Designing a minibinder against diphthine--ammonia ligase

Target, diphthine--ammonia ligase: MRVAALISGGKDSCYNMMQCIAAGHQIVALANLRPAENQVGSDELDSYMYQTVGHHAIDLYAEAMALPLYRRTIRGRSLDTRRVYTKCEGDEVEDLYELLKLVKEKEEVEGISVGAILSDYQRIRVENVCKRLNLQPLAYLWQRNQEDLLREMISSNIQAMIIKVAALGLDPDKHLGKTLDQMEPYLLELSKKYGVHVCGEGGEYETFTLDCPLFKKKIIVDSSEVVMHSADAFAPVAYLRFLELHLEDKASKSKTHSDFDRKLRYTHWLCIYNSVTTDDRKKKIDFYH

Starting binder: GYSIDDKDDINVMLEMTAKAYQEYLRQYRYNKRLGSPLAATYKALIGIAEDAMTFLLKRRAEL

Computed backbone of the complex, before any changes:
Amino acid sequence: MRVAALISGGKDSCYNMMQCIAAGHQIVALANLRPAENQVGSDELDSYMYQTVGHHAIDLYAEAMALPLYRRTIRGRSLDTRRVYTKCEGDEVEDLYELLKLVKEKEEVEGISVGAILSDYQRIRVENVCKRLNLQPLAYLWQRNQEDLLREMISSNIQAMIIKVAALGLDPDKHLGKTLDQMEPYLLELSKKYGVHVCGEGGEYETFTLDCPLFKKKIIVDSSEVVMHSADAFAPVAYLRFLELHLEDKASKSKTHSDFDRKLRYTHWLCIYNSVTTDDRKKKIDFYH
Amino acid sequence: GYSIDDKDDINVMLEMTAKAYQEYLRQYRYNKRLGSPLAATYKALIGIAEDAMTFLLKRRAEL
């Protein structure tokens, strides 16, 4: 079906788009809720599931992925936080409704890609909006094992960097700017030692995706600065503010991007991946040629 | 059983407290987003865990 992806710029929304394609859907548009300018750097960080460091960088995704991008500034607040969302005037969920209504009208989409793994708040609100708009929510990551997901994202060539840290054991000076593959051994160690969720679903860290097989052009971070939000002794909160970015053409035609689209159908990849044998594991390694 | 006069026991208590702290932090963020009154409870538990870790780190440095 025709699908619009609700994106945050992070690894999860990116990987869910790949899962949608593997299931036989077409990603035809991108949609993003952005925080209001006056709320950047406020105490409301926990209400900003859509606050991304470098929100101007999300504009690059339209060209990076060669897809139309629809953005709406959040005007509402998180007013209805119950487990069963009821329409609430002025709630930020109604900004999501208006965004997805526009995307449905412009792009004739039938489904919405959602990268939620454990957030009931996000899942329930997206489901409410989708039901009201007759859209099918597609959340292939929901409640999956986090270690398996992290490993799969890395093996799927998602190039994402840590842009926010907010957990015991994550050091702004050492870990901001590291890629997921660089961080994986340490995240596994922190999970065992301090109970950190390896995919950051408790808000431990946030990522920004610079490249993946769905990208036509990769994002290059030319310069950034560290912003300390909270100098807490145990879980300092800090993020990268992107200053200069550009898009770069991806190298050789021998890269698997066009071969991925022609030779390895995403449904075939999903079938091989789900057929767990020794031989299937070797075939899985070759998927992204 | 753990003694504050034993570095190995302090390290065990620090690890246990750190795991609790991390869970309280996740629960605080979740409940604050939900507008649940439990957010205040987890904020208090975070403070208790921070005080405990501060004490244990100071005590370990004295040994």
């Amino acid at each position: 079906m025709r699908v619009a992806a609700l994106i945050s710029g992070g690894k999860d929304s990116c990987y869910n788009m790949m899962q949608c394609i593997a299931a036989g859907h077409q990603i035809v548009a991108l949609a993003n809720l952005r925080p209001a300018e006056n709320q950047v750097g406020s105490d409301e960080l926990d209400s900003y599931m859509y606050q991304t460091v470098g929100h101007h960088a999300i504009d690059l995704y339209a060209e990076a992925m060669a897809l139309p991008l629809y953005r709406r500034t959040i005007r509402g607040r998180s007013l209805d936080t119950r487990r069963v969302y009821t329409k609430c005037e002025g709630d930020e969920v109604e900004d999501l409704y208006e965004l997805l209504k526009l995307v449905k009208e412009k792009e004739e989409v039938e489904g919405i890609s959602v990268g939620a793994i454990l957030s009931d708040y996000q899942r329930i609100r997206v489901e409410n909006v989708c039901k009201r708009l007759n859209l099918q929510p597609l959340a292939y990551l929901w409640q999956r094992n986090q270690e398996d997901l992290l490993r799969e994202m890395i093996s799927s060539n998602i190039q994402a960097m840590i842009i926010k840290v907010a957990a015991l054991g994550l050091d702004p000076d050492k870990h901001l700017g590291k890629t997921l593959d660089q961080m994986e051994p340490y995240l596994l160690e922190l999970s065992k030692k301090y109970g950190v969720h390896v995919c950051g679903e408790g808000g431990e860290y946030e990522t920004f995706t610079l490249d993946c097989p769905l990208f036509k052009k990769k994002i290059i971070v030319d310069s950034s600065e560290v912003v300390m939000h909270s100098a807490d002794a145990f879980a300092p909160v800090a993020y990268l503010r992107f200053l200069e970015l550009h898009l770069e053409d991806k190298a050789s035609k021998s890269k698997t991007h066009s071969d991925f689209d022609r030779k390895l159908r995403y449904t075939h990849w999903l079938c091989i991946y789900n057929s767990v044998t020794t031989d299937d594991r070797k075939k899985k390694i070759d998927f992204y040629h | 059983g753990y003694s504050i006069d034993d570095k190995d026991d302090i390290n065990v208590m620090l690890e246990m407290t750190a795991k609790a702290y991390q869970e309280y932090l996740r629960q605080y963020r979740y409940n604050k987003r939900l507008g649940s009154p439990l957010a205040a409870t987890y904020k208090a538990l975070i403070g208790i865990a921070e005080d405990a870790m501060t004490f244990l780190l100071k005590r370990r440095a004295e040994l």

All structures and changes in binding described here came from computational prediction, and none was observed in an experiment.

The first variant, Thr17→Ile in the binder's first helix, was predicted to stabilize the complex. Neither side chain made a lasting contact with the target, so the interface did not explain the gain. Isoleucine may have suited the binder's own fold better. This variant became the current lead.

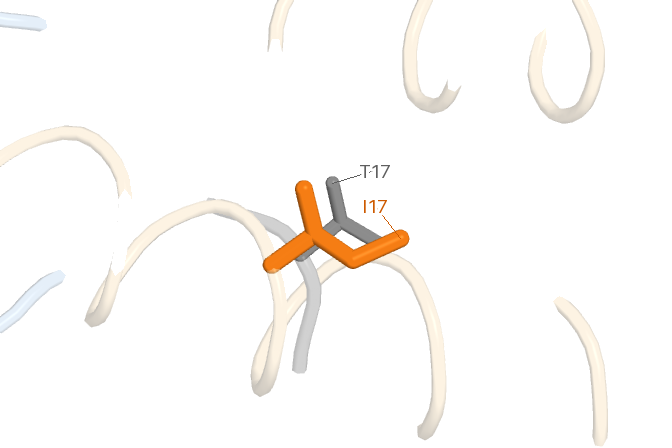
Thr17→Ile, with the old side chain gray and the new one orange; target residues, blue in these close-ups, are too distant to appear here. Throughout, dashed lines are the polar contacts of just the one model drawn; the text follows the consensus of the predictions, so the two can differ.

With Glu15→Lys + Ala18→Thr + Arg26→Ser, predicted affinity was far lower, and no reliable binding arrangement emerged. In the lead, Glu15 and Ala18 rested against the target's Lys193 and Tyr194, respectively. Arg26 formed a salt bridge with target Glu204 and a hydrogen bond to the backbone of Gly195. Serine has neither the reach nor the charge for that role, although any of the replacements could have contributed. The lead was kept.

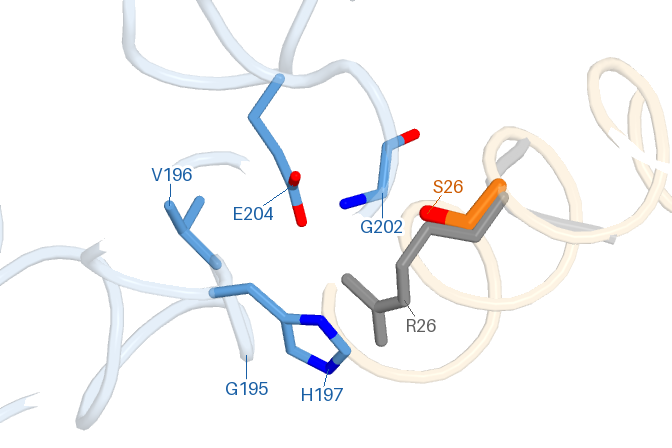
Arg26→Ser, laid onto the earlier pose, near target Gly195, His197, Gly202 and Glu204.

Leu34→Lys left predicted affinity essentially unchanged. Leucine had touched the target's Thr81 and Tyr121, whereas lysine found no consistent partner. Those contacts apparently contributed little, and the replacement was not adopted.

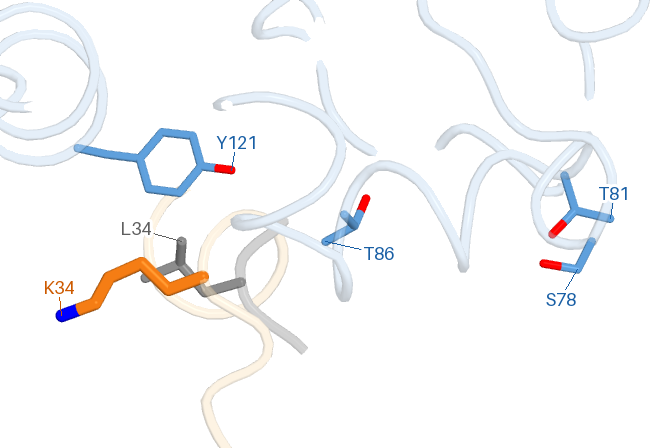
Leu34→Lys beside target Ser78, Thr81, Thr86 and Tyr121.

Gln22→Arg + Arg29→Gly + Glu50→Gln was predicted to destabilize the complex severely, leaving its geometry uncertain. The binder's Gln22 had hydrogen-bonded to the backbone of target Leu168, and Arg29 to the backbone of Ala166 and Gly202. Glu50, in the second helix, had lain against target Phe234 and near the like charge of Asp232. Any relief from removing that charge was plausibly outweighed by disturbing the backbone bonds, and glycine also tends to weaken helices. The variant was dropped.

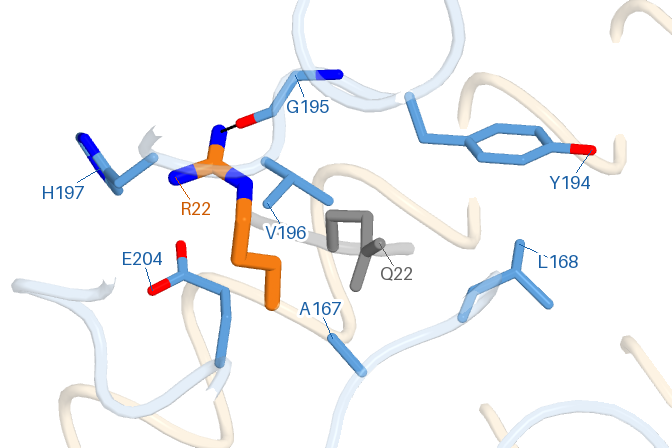
Gln22→Arg among target Leu168, Tyr194, Val196 and Glu204.

For Arg29→His + Leu34→Met + Met53→Ser, predicted affinity was much lower, with no dependable placement of the binder. Histidine was probably too short to reproduce Arg29's bonds to the target backbone, while serine removed most of the nonpolar surface that Met53 had offered target Phe234. Position 34 had already tolerated lysine, making it the least likely cause. The lead stayed as it was.

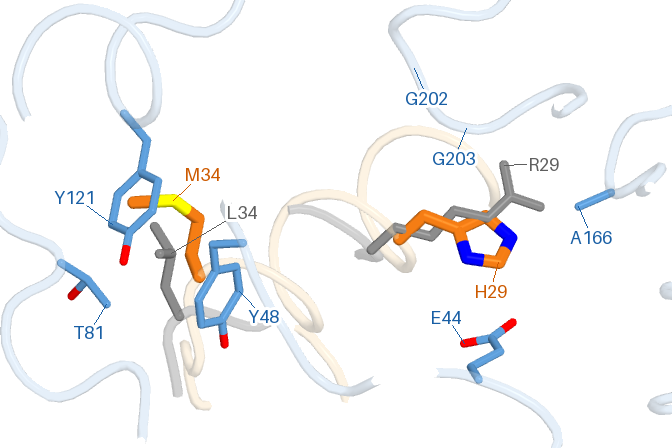
Arg29→His + Leu34→Met, with target Thr81, Tyr121, Ala166 and Gly202.

Arg29→Gln alone was predicted to destabilize the complex and was set aside. Glutamine lost the hydrogen bonds to the target's Ala166 and Gly202 and made no stable contact in their place. The binder's Gln22 also moved from target Leu168 and Tyr194 toward Val196. Polarity alone thus seemed insufficient at position 29, where arginine's length and branched, hydrogen-donating tip suited the target's backbone oxygens.

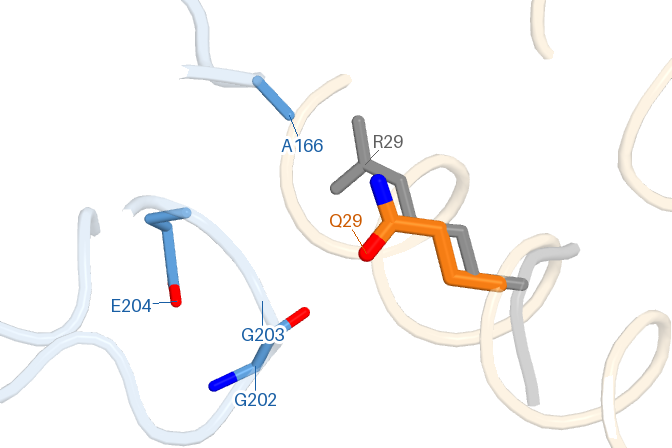
Arg29→Gln near target Ala166, Gly202, Gly203 and Glu204.

Predicted affinity was sharply lower with Tyr21→Lys, and the model could not settle on a bound structure. The tyrosine ring had nestled against the target's Leu168, Phe234 and Ala235. A flexible, charged lysine was presumably a poor cover for this hydrophobic patch, since burying a charge means stripping away its water. Tyr21 was retained.

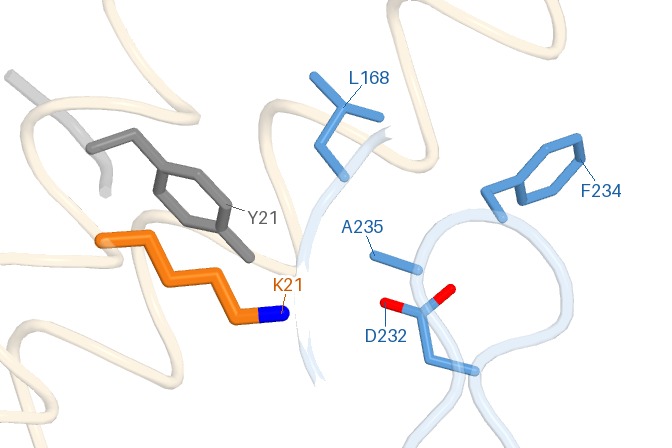
Tyr21→Lys facing target Leu168, Asp232, Phe234 and Ala235.

Gln22→Asn + Leu34→Lys was predicted to stabilize the complex greatly. Asparagine kept the hydrogen bond to the backbone of target Leu168 and added one to the backbone of Tyr194. The binder's Ala18 and Met53 also came into contact with Leu168, while Lys34 leaned on target Tyr121. Because Leu34→Lys alone had made little difference to the same lead, Asn22 was the likely source of the gain. Its shorter side chain may have let the binder sit closer. Both replacements entered the current lead.

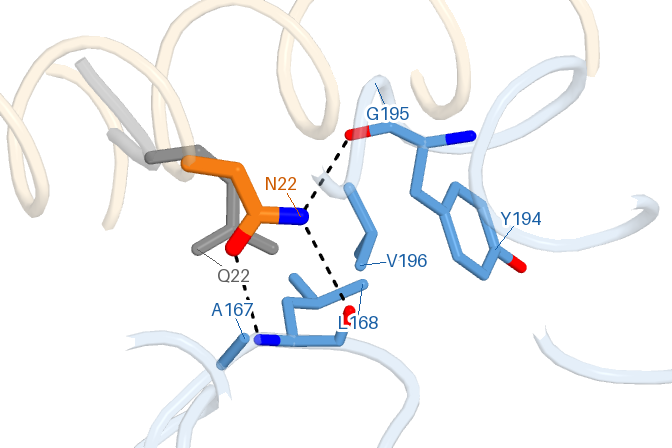
Gln22→Asn next to target Ala167, Leu168, Tyr194 and Val196.

Lys19→Arg + Lys32→Arg + Glu50→Arg gave higher predicted affinity. Arg19 kept lysine's hydrogen bond to the backbone of target Lys192 and added one to that of Lys193. Where Lys32 had simply touched target Glu44, Arg32 formed a salt bridge with Asp46 and lay against Met49. Arg50 stayed on target Phe234 and paired with Glu44 and Asp232, acids that the old glutamate would have repelled. The binder also shifted, bringing its Leu25 onto target Tyr48 and its Tyr28 onto Leu45 and Met49. Better charge matching was a reasonable explanation, but no single replacement could be credited. All were carried into the current lead.

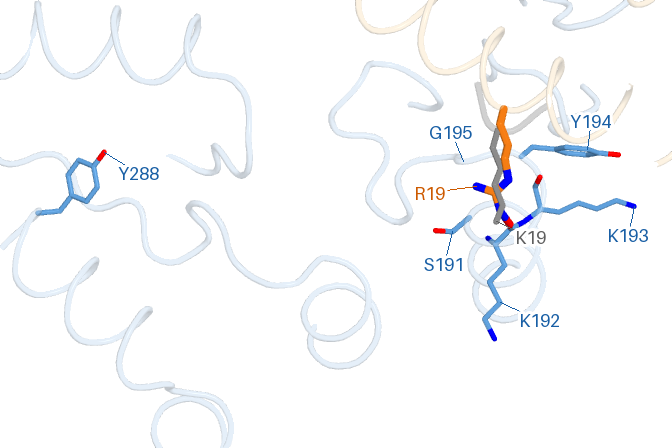
Lys19→Arg alongside target Lys192, Lys193 and Tyr194.

Tyr21→Leu + Leu25→Glu + Arg26→Tyr was predicted to destabilize the complex drastically, and no trustworthy arrangement was found. In the lead, Tyr21 covered the target's Leu168 and Phe234 and now also hydrogen-bonded to Asp232, which leucine could not do. Glutamate put a charge where Leu25 had met target Tyr48, and tyrosine could not replace Arg26's salt bridge with target Glu204. The individual costs could not be separated, and the variant was discarded.

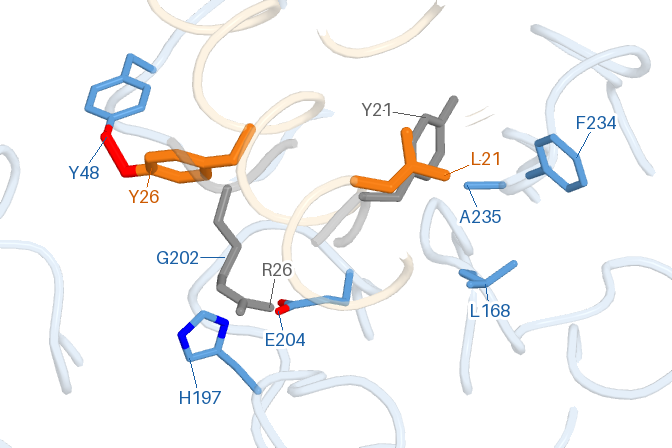
Arg26→Tyr + Tyr21→Leu, with target Tyr48, Leu168, Glu204 and Phe234.

Predicted affinity was lower for Glu15→Lys + Arg19→Glu + Lys34→Gly, so the lead was unchanged. Lys15 still touched target Lys193, now a like charge, but lost Tyr194. Glu19 lay against the target's Tyr194 and Gly195 without arginine's backbone bonds, as expected for a side chain that cannot donate hydrogen bonds when charged. Position 34 only grazed the target before and after. The contacts pointed toward positions 15 and 19 without distinguishing between them.

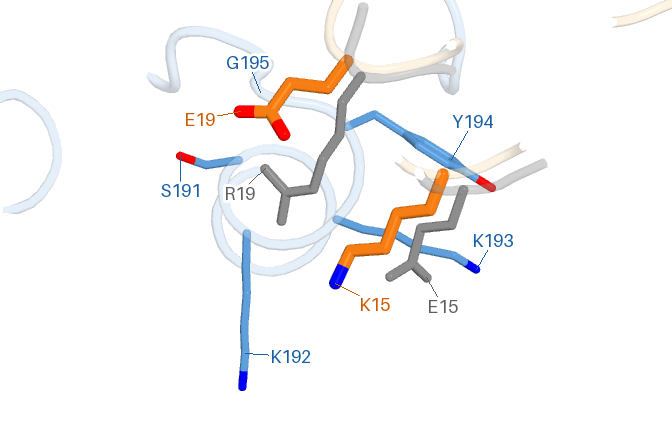
Arg19→Glu + Glu15→Lys near target Lys192, Lys193, Tyr194 and Gly195.

The combination Tyr21→Arg + Asn22→Ala + Tyr30→Glu had far lower predicted affinity and no well-defined bound structure. Arginine, like lysine earlier, brought a charge to the target's hydrophobic patch, and alanine removed the amide that bonded to the backbone of target Leu168 and Tyr194. The binder's Tyr30 had only brushed target Asp120 and Tyr121, so the other positions seemed likelier causes. None of these replacements was kept.

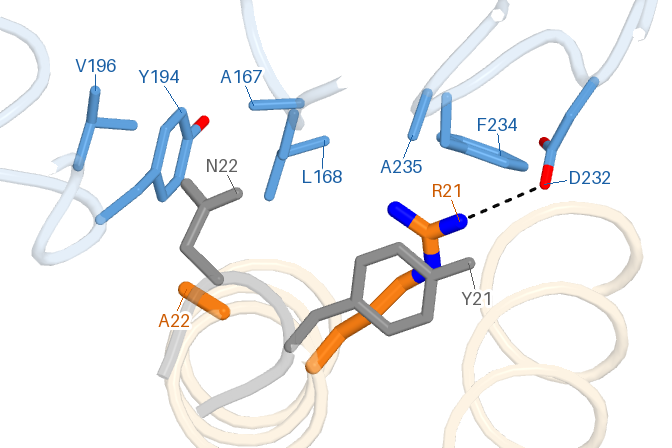
Tyr21→Arg + Asn22→Ala beside target Leu168, Tyr194, Asp232 and Phe234.

On its own, Arg26→Leu was predicted to destabilize the complex. Leucine still touched target Gly202 but gave up the salt bridge with Glu204 and the hydrogen bonds to Gly195 and His197. The binder shifted so that its Tyr30 and Arg33 met target Tyr48, while its Leu25 and Tyr28 lost their contacts. This suggested that arginine's polar network helped hold the whole helix in position, and Arg26 stayed.

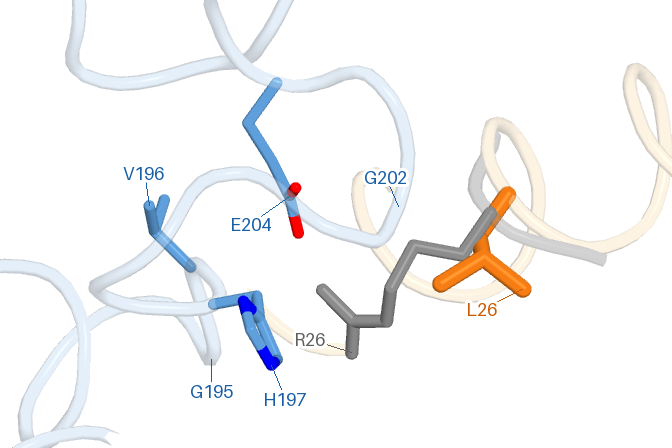
Arg26→Leu near target Gly195, His197, Gly202 and Glu204.

Arg29→Gln + Arg32→Val also lowered predicted affinity and was not adopted. Gln29 merely skimmed the target's Ala166, Gly202 and Gly203, losing arginine's backbone bonds and its contacts with Tyr48 and Met49. Val32 could not form the salt bridge with target Asp46, and the binder's Leu25, Tyr28 and Lys43 lost contacts too. Since Arg29→Gln had been unfavorable alone, the added cost of valine was unclear.

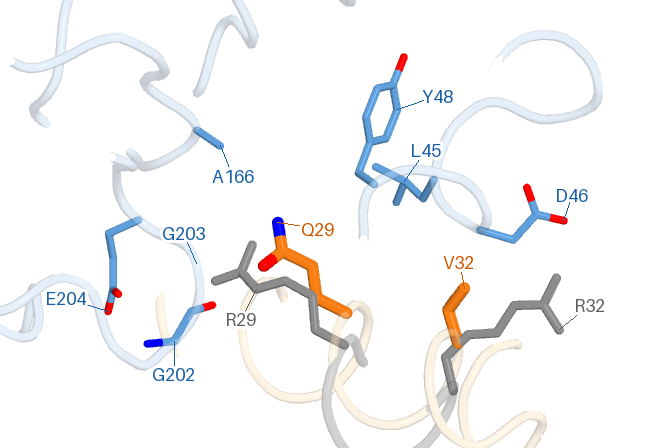
Arg29→Gln + Arg32→Val, with target Asp46, Tyr48, Ala166 and Gly202.

Asn22→Leu was predicted to destabilize the complex profoundly, leaving the binder without a credible position. Leucine is close to asparagine in size, but its side chain cannot hydrogen-bond to the backbone of target Leu168 and Tyr194. Despite those hydrophobic neighbors, the site therefore appeared to need a polar partner for the target's main chain. Asn22 remained.

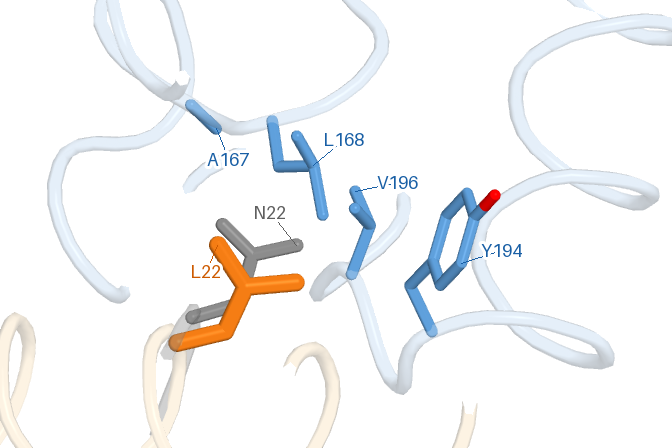
Asn22→Leu among target Ala167, Leu168, Tyr194 and Val196.

With Tyr28→His, predicted affinity was about the same. Histidine did not maintain tyrosine's contacts with the target's Leu45 and Met49, and the binder also lost contacts with Tyr48 and a hydrogen bond to His197. Meanwhile, its Arg32 gained a salt bridge with target Glu44. Either that compensated or the lost contacts mattered little. The lead kept Tyr28.

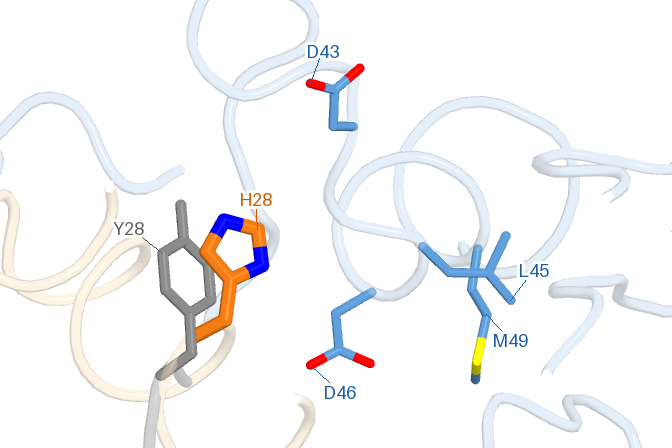
Tyr28→His near target Asp43, Leu45, Asp46 and Met49.

The best design overall carried Thr17→Ile + Lys19→Arg + Gln22→Asn + Lys32→Arg + Leu34→Lys + Glu50→Arg. Its predicted affinity was far higher than that of the starting binder, and its interface was modelled with confidence.

Final binder: GYSIDDKDDINVMLEMIARAYNEYLRQYRYNRRKGSPLAATYKALIGIARDAMTFLLKRRAEL

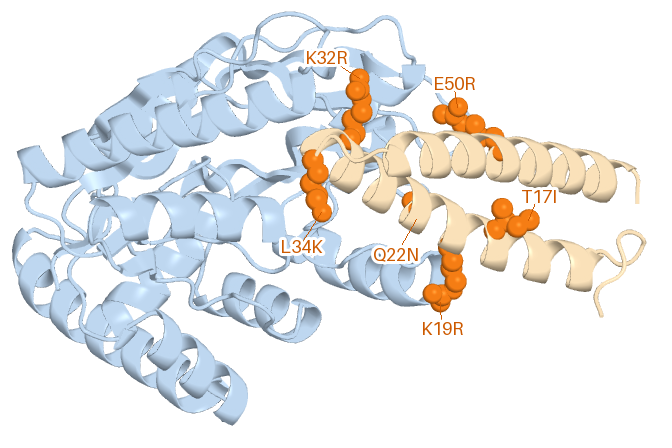
The final complex, with the target pale blue, the binder pale orange and side chains that differ from the start as orange spheres.

For this target, the predictions favored an interface built around binder positions 21, 22, 26 and 29. Position 21 was best served by tyrosine, covering target Leu168 and Phe234 with support from the binder's Met53 and Leu57. Position 22 favored a short amide that could hydrogen-bond to the backbone of target Leu168 and Tyr194. Positions 26 and 29 favored arginines, the former pairing with target Glu204 and both reaching the target backbone.

Around this core, the predictions favored arginines at 19, 32 and 50 as a group, the first bonding to the target backbone and the others meeting its acidic Glu44, Asp46 and Asp232. Isoleucine was preferred to threonine at 17 without touching the target, while positions 28 and 34 tolerated some change. The predictions argued against a positive charge at 21, a nonpolar side chain at 22, and shorter, uncharged substitutes for the arginines at 26 and 29.